Nanobody design against a bacterial DUF4258 domain-containing protein

Target sequence: MPKAAVNASIPPAAGANAARYVTIIYTKHALEMLAQRKLKKELADECAKNPDKILPAREDKKIYLKNFGKNYLKLIISEEEKQLVVVTLYWLAKKRSEK

Starting nanobody, numbered sequentially along the chain: QVQLVESGGGLVQAGGTLKLSCAASGSISSMNIVAWYRQAPGKQRELVASIAYNGYTIYADSVKGRFTISKDNAENTLYLRMNSLKPEDTAVYYCKAYDVSPYYTPRYWGQGTQVTVSS

All structures and binding effects described here are computed predictions, not measurements.

Candidate 1. The mutation T105D is predicted to diminish binding relative to the starting design, the first incumbent. In CDR3, Thr105 hydrogen-bonds to the target's Lys61. Aspartate could in principle pair with that lysine, but the mutant has no reliable pose. One possible reason is that the new negative charge sits poorly near the target's Glu59.

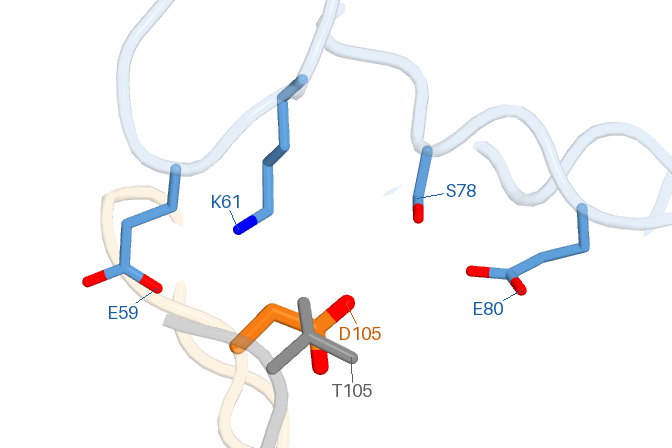
T105D near target Glu59, Lys61, Ser78 and Glu80, with the old side chain in gray, the new one in orange and target residues in blue. The close-ups each come from a single predicted structure, whose polar contacts are dashed; the text goes by what most predictions agree on, which may be fewer bonds.

Candidate 2. With S101P, T105W and R107I, all in CDR3, the modelled interaction gets weaker. In the incumbent, the Ser101 backbone and Thr105 hydrogen-bond to target Lys61, while Arg107 forms a salt bridge with target Glu80. The mutations constrain the backbone, replace a small hydroxyl side chain with a large ring and remove a positive charge. Any of these could matter, and the pose is too uncertain to say which.

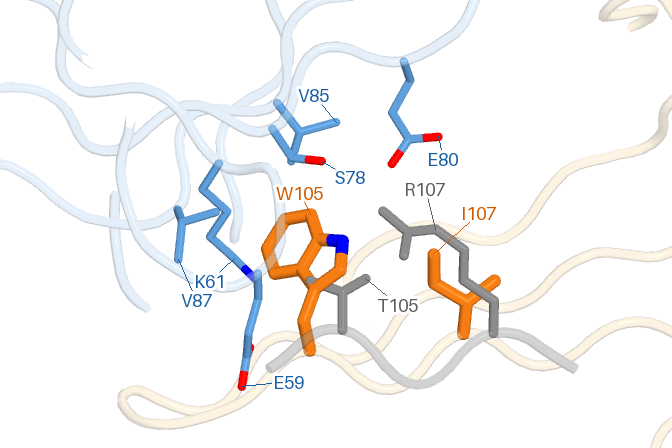
T105W and R107I with target Glu59, Lys61, Ser78, Glu80, Val85 and Val87.

Candidate 3. Combining Y56V, Y98E and Y104R leaves predicted binding about the same. In CDR2, Tyr56 rests on target Thr23 and Ile25, whereas valine only grazes Ile25. In CDR3, Tyr98 packs against target Glu80 and hydrogen-bonds to Gln83, while its replacement brings a like charge close to Glu80. Position 104 stays peripheral. New packing between binder Tyr103 and target Arg58 may offset the apparent losses. The incumbent is unchanged.

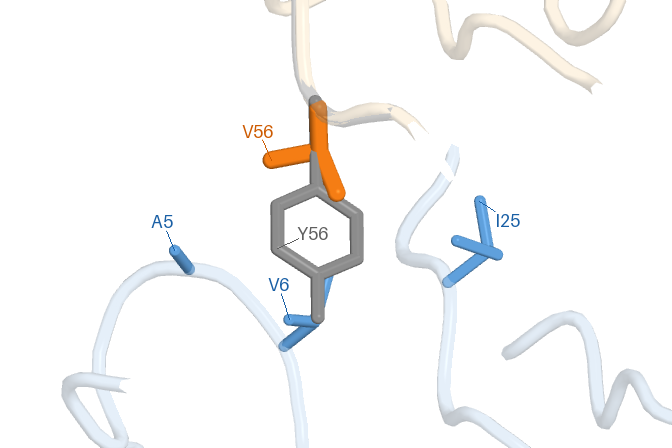
Y56V beside target Ala5, Val6 and Ile25, with the old binder laid onto the new pose.

Candidate 4. The CDR2 pair Y53I and I58S is expected to give a weaker binder. Tyr53 lies against the target's Thr27, Lys28 and Leu31, and Ile58 against its Thr23, Ile25 and Gln83. Both replacements are smaller, so lost packing surface is a plausible cause, though the mutant cannot be placed with confidence.

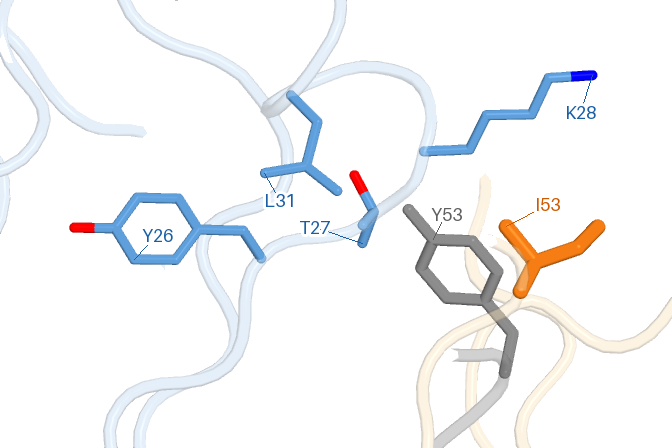
Y53I with target Tyr26, Thr27, Lys28 and Leu31.

Candidate 5. S50Y together with Y104Q is predicted to be harmful. Ser50 in CDR2 hydrogen-bonds to target Gln83, and a tyrosine may be too bulky for that spot. Tyr104 only brushes target Glu59 and Lys61, which makes position 50 the likelier culprit, but no dependable pose is available to check this.

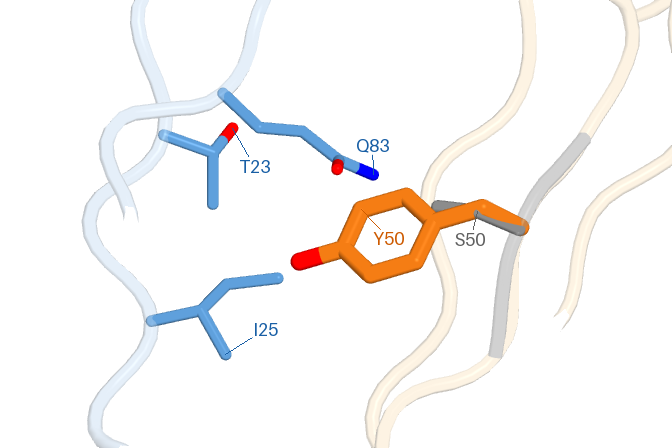
S50Y near target Thr23, Ile25 and Gln83, with the variant laid onto the earlier design's pose.

Candidate 6. The modelled interaction gets weaker with S101G alone. Ser101 bonds to target Lys61 through its backbone, which glycine could also do. The resulting pose is uncertain, so the cause is unclear, although glycine's flexibility may make CDR3 harder to hold in shape.

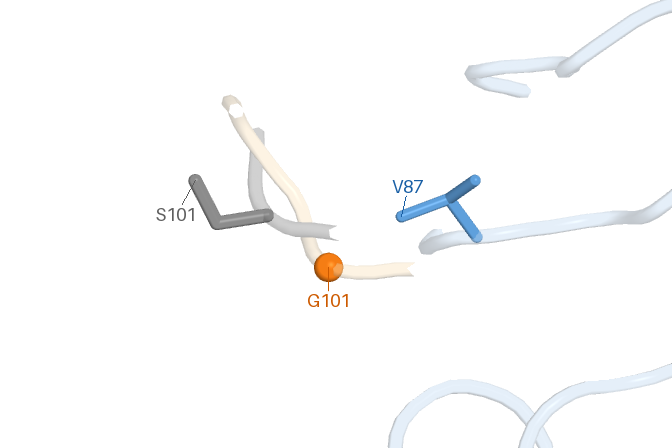
S101G with target Val87.

Candidate 7. I33L, V100T and R107K are together predicted to diminish binding. Ile33 in CDR1 sits on target Val85, Val100 on target Thr27 and Val87, and Arg107 pairs with target Glu80. Each mutation looks conservative, yet they change branching, add polarity to a nonpolar contact and reduce hydrogen-bonding options, respectively. No convincing pose emerges, and their effects cannot be separated.

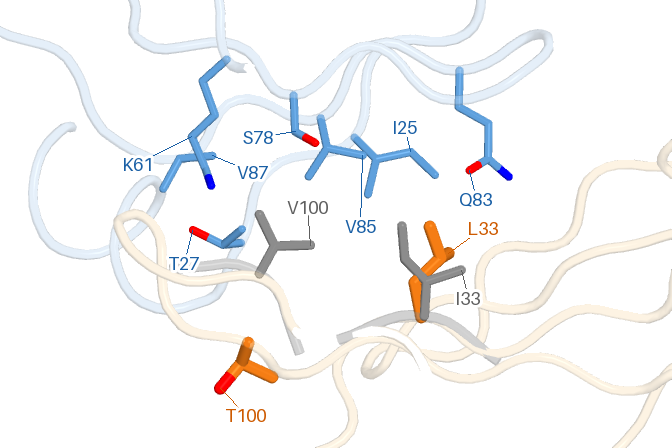
V100T and I33L among target residues including Thr27, Val85 and Val87, with the variant laid onto the earlier design's pose.

Candidate 8. A nanobody carrying S50D and Y53K is expected to be a weaker binder. Aspartate puts a charge where Ser50 bonds to target Gln83. Lysine replaces the ring that covers target Thr27, Lys28 and Leu31, and might repel Lys28. These remain guesses because the mutant's placement is unreliable.

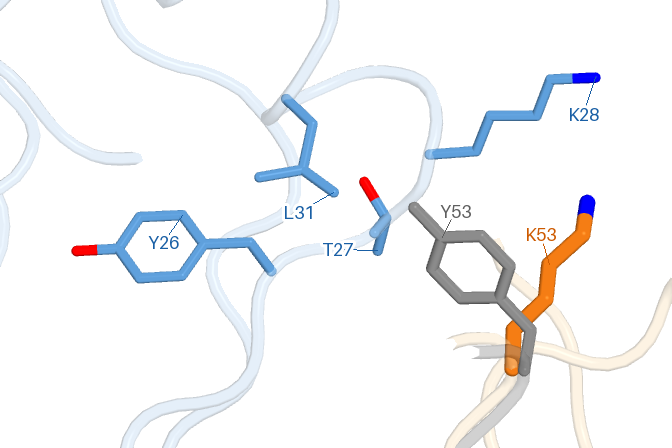
Y53K near target Tyr26, Thr27, Lys28 and Leu31, with the variant laid onto the earlier design's pose.

Candidate 9. Y53W with S101N is predicted to boost binding. Trp53 keeps the packing on target Thr27, Lys28 and Leu31 and adds a hydrogen bond to the backbone of target Tyr26. Asn101 preserves the backbone bond to target Lys61, while binder Ser50 loses its bond to Gln83. Tryptophan's broad ring and NH donor offer a plausible explanation, though neither mutation is tested alone. This becomes the incumbent.

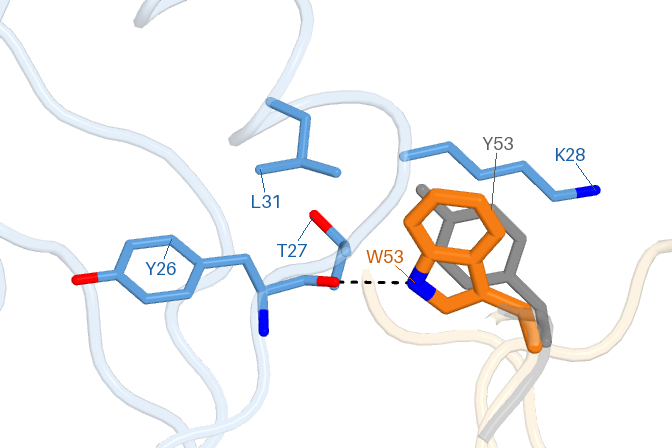
Y53W with target Tyr26, Thr27, Lys28 and Leu31.

Candidate 10. With Y98L, the modelled interaction gets stronger. Leucine still packs on target Glu80 but gives up tyrosine's hydrogen bond to Gln83, which binder Ser50 now bonds to again. Binder Pro102 gains packing on target His29, and the Tyr104 backbone bonds to Lys61, while contacts with target Ile25, Thr27 and Val85 loosen. A more compact nonpolar side chain may let CDR3 settle better. Leu98 is carried forward.

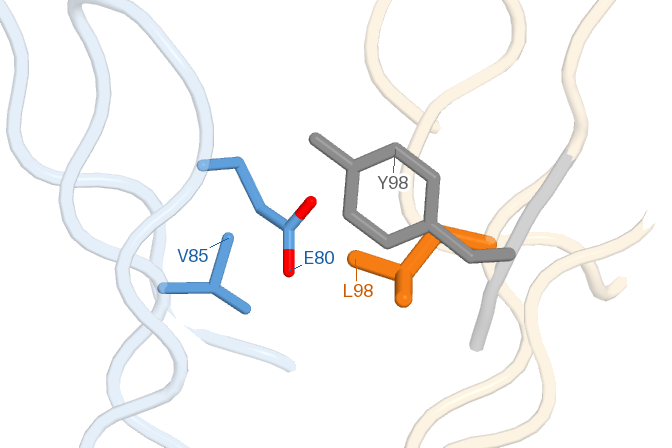
Y98L beside target Glu80 and Val85, with the old binder laid onto the new pose.

Candidate 11. The combination of N32S in CDR1 and Y103D in CDR3 is predicted to be harmful. Before and after, position 32 only skims target Thr27, and position 103 only skims Glu59 and Lys61. The losses are elsewhere: binder Pro102 leaves target His29, and Tyr104 and Thr105 lose backbone bonds to Lys61 and Glu59. Although Val100 regains target Val85, the pattern suggests an indirect disturbance of CDR3.

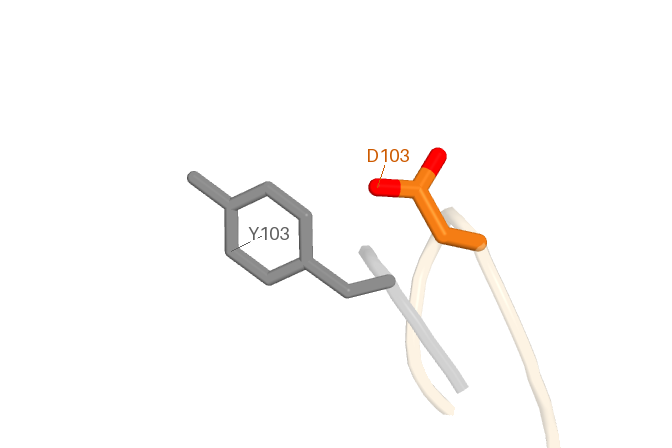
Y103D with the old binder laid onto the new pose and no target residue close enough to be drawn.

Candidate 12. L98N is expected to make a much weaker binder. Asparagine trades leucine's packing on target Glu80 for a hydrogen bond to it. Binder Ser50 loses its bond to target Gln83 and Thr105 its bonds with Glu59, though Asn32 returns to Thr27. Position 98 seems to need nonpolar bulk that a short polar side chain cannot supply, even when it finds a partner.

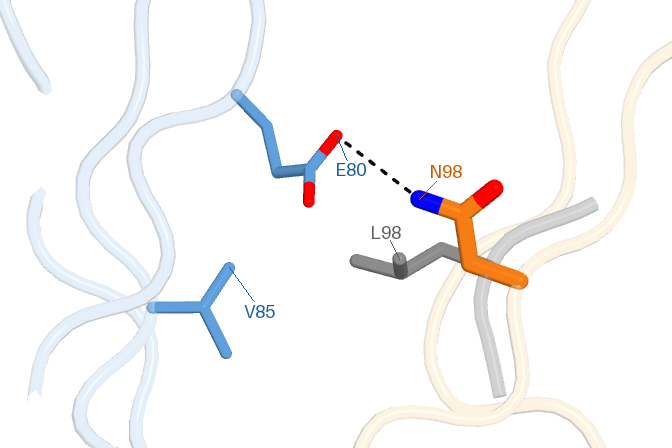
L98N with target Glu80 and Val85.

Candidate 13. The CDR2 mutation N54H is predicted to be harmless but brings no gain. Asn54 has no lasting contact, whereas histidine packs on Ala4 and Ala5 near the target's N-terminus. Binder Tyr56 also bonds to target Asn7, and the backbone of framework Leu47 to target Glu81. The N-terminal segment may be too mobile to reward contact. The incumbent keeps Asn54.

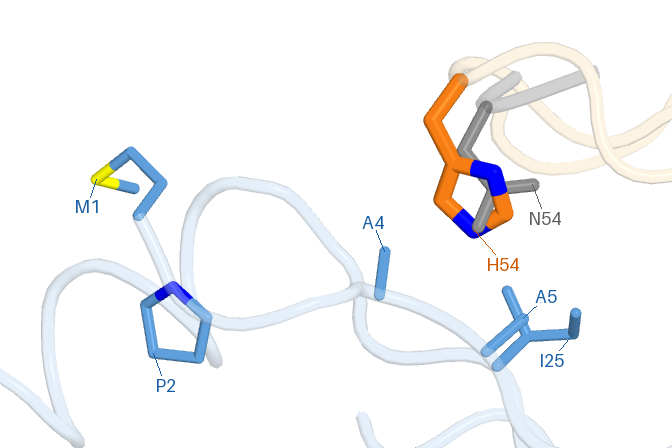
N54H with target Met1, Pro2, Ala4, Ala5 and Ile25.

Candidate 14. With Y56V, Y103D and Y104V, the modelled interaction is essentially unchanged. Val56 packs on target Ile25 where tyrosine packed on Thr23. Asp103 lies only loosely against target Arg58, Glu59 and Lys61. Val104 keeps the bond to Lys61, which runs through the backbone and so need not depend on a ring. The incumbent stays.

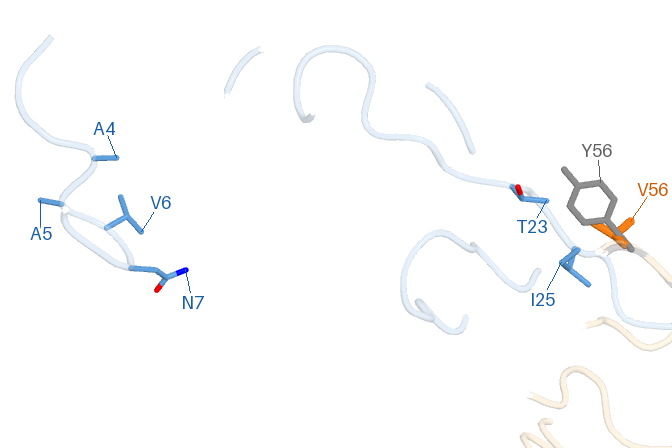
Y56V with target Ala4, Ala5, Val6, Asn7, Thr23 and Ile25.

Candidate 15. Y56H, K96R and N101G are predicted to diminish binding sharply. The direct contacts survive: His56 packs on target Thr23 and now Ile25, Arg96 in CDR3 keeps the salt bridge to Glu80, and Gly101 keeps the backbone bond to Lys61. Binder Val100 gains target Val85, but Leu47, Pro102 and Tyr104 lose their hold on target Glu81, His29 and Lys61, respectively. Glycine is a suspect given candidate 6, but the other mutations may share the cost.

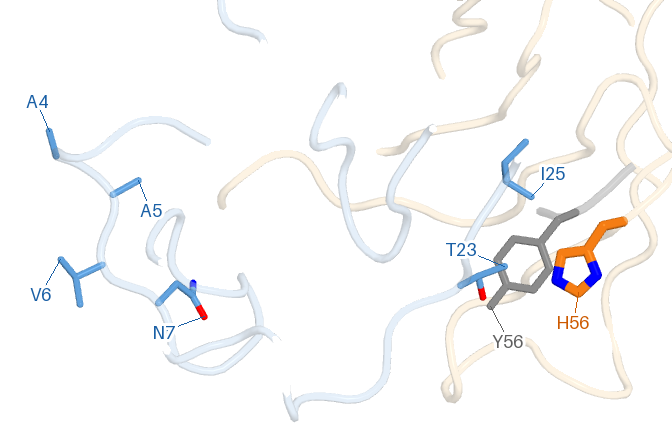
Y56H with target Ala4, Ala5, Val6, Asn7, Thr23 and Ile25.

Candidate 16. Y103D, Y104V and P106R together are predicted to be helpful. Asp103 forms a salt bridge and a backbone hydrogen bond with target Arg58, where tyrosine had only glancing contacts nearby. Val104 retains the bond to Lys61, and binder Pro102 adds packing on target Thr88. Position 106 has no stable contact as either residue. Since Asp103 and Val104 bring no gain in candidate 14, replacing the proline or keeping Tyr56 may matter. All three mutations enter the incumbent.

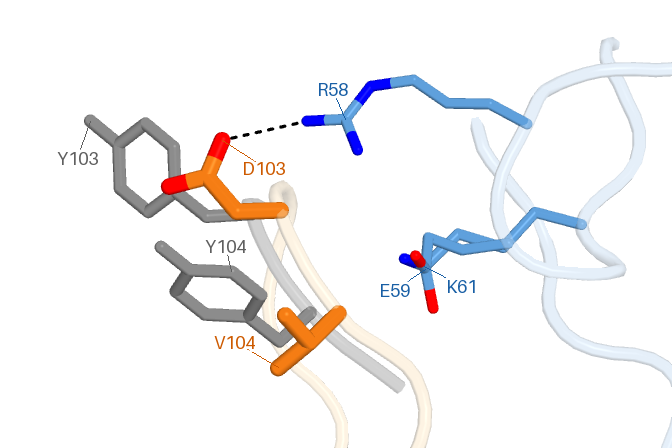
Y103D and Y104V with target Arg58, Glu59 and Lys61.

Candidate 17. The modelled interaction gets far weaker with L98D and R107K. Asp98 replaces packing on target Glu80 with a like charge beside it. Arg107 reaches target Asp60, Ser78 and Glu80, while lysine keeps only Glu80. Binder Val104 and Thr105 also lose contacts with target Lys61 and Glu59, though Asn32 regains Thr27. Both mutations are plausible causes. Because glutamate at 98 is tolerated in candidate 3, aspartate's shortness may matter as well as its charge.

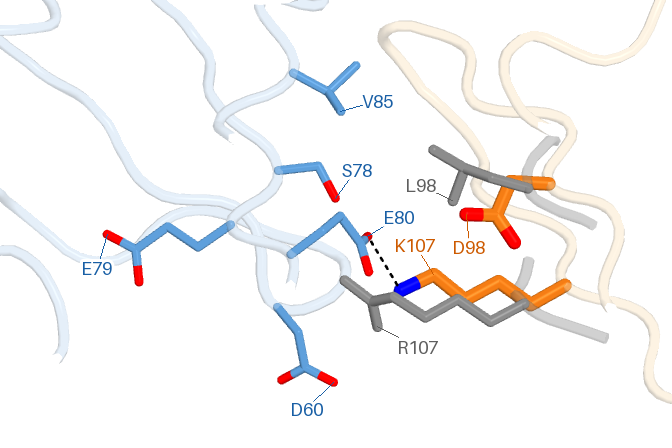
R107K and L98D with target Asp60, Ser78, Glu79, Glu80 and Val85.

Candidate 18. D103S makes no appreciable difference to predicted binding. Serine loses both the salt bridge and the backbone bond to target Arg58, and merely brushes Glu59 and Lys61. The Arg58 pairing therefore seems dispensable and is unlikely to explain the gain in candidate 16. Asp103 remains in the incumbent.

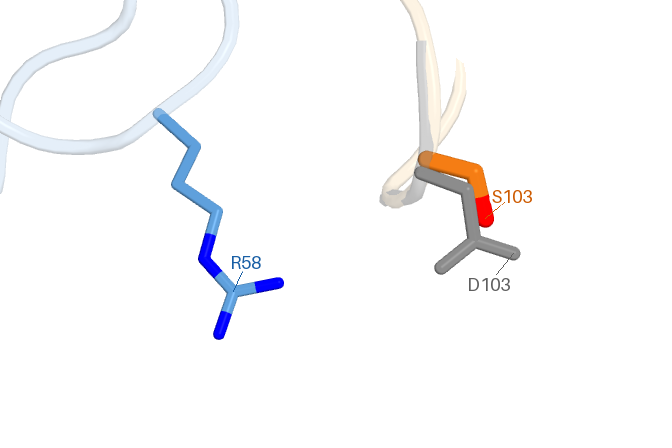
D103S with target Arg58.

Candidate 19. V34L in CDR1 and D99F in CDR3 are expected to make a stronger binder. Neither position holds a steady contact with the target before or after. Elsewhere, binder Leu47 gains packing on target Lys82 and Arg106 forms a salt bridge with Glu59, while Pro102 leaves Thr88. The mutations may support the loops from within, or removing a negative charge may suit this acidic patch, but the contacts do not settle it. Both are kept.

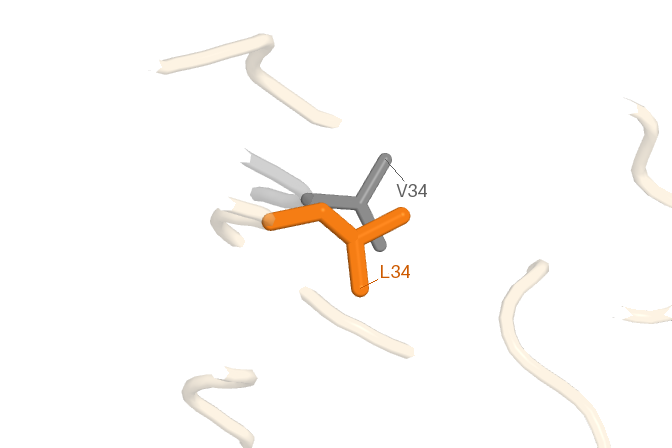
V34L, with no target residue close enough to be drawn.

Candidate 19 is the best design overall, carrying V34L, Y53W, Y98L, D99F, S101N, Y103D, Y104V and P106R. It is expected to be a much stronger binder than the starting nanobody, and its interface is modelled with confidence.

Final sequence: QVQLVESGGGLVQAGGTLKLSCAASGSISSMNILAWYRQAPGKQRELVASIAWNGYTIYADSVKGRFTISKDNAENTLYLRMNSLKPEDTAVYYCKALFVNPDVTRRYWGQGTQVTVSS

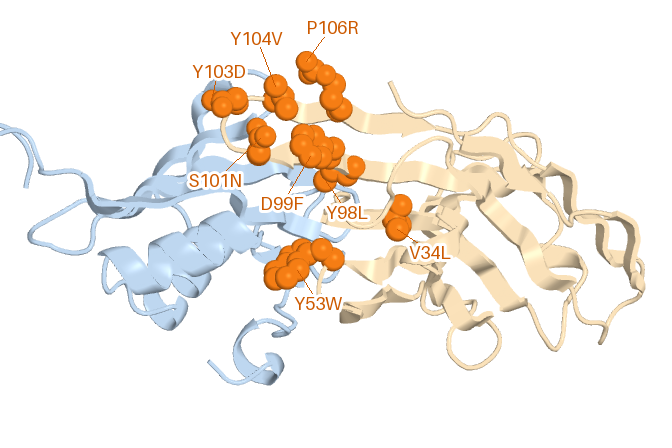
The whole final complex, with the target in pale blue, the binder in pale orange and side chains that differ from the start as orange spheres.

The predictions favor a binder that combines close nonpolar packing with positive charge toward the target's acidic residues. A large aromatic suits binder position 53, where tryptophan covers target Thr27, Lys28 and Leu31 and bonds to the Tyr26 backbone. Binder Ile33, Ala52, Ile58, Val100 and Pro102 cover the strand surface formed by target Ile25, Val85 and Val87 and its surroundings, while framework Tyr37 and Leu47 rest on target Glu81. Around target Glu80, the preferred arrangement is leucine at binder position 98, with Lys96 and Arg107 supplying salt bridges and the arginine also reaching Asp60 and Ser78. Small hydroxyl side chains suit binder positions 50 and 105, facing target Gln83 and Lys61.

Target Glu59 and Lys61 are held largely through the CDR3 backbone, so loop shape appears to matter, including at positions that make no contact. Binder positions 54, 56, 103 and 104 look more permissive, and extra contacts with the target's N-terminus or Arg58 show no clear benefit. The predictions argue most directly against asparagine at 98, glycine at 101 and aspartate at 105. On the less certain evidence of combined mutations, they also disfavor aspartate at 98, bulk or charge at 50, and giving up the ring at 53 or the arginine at 107.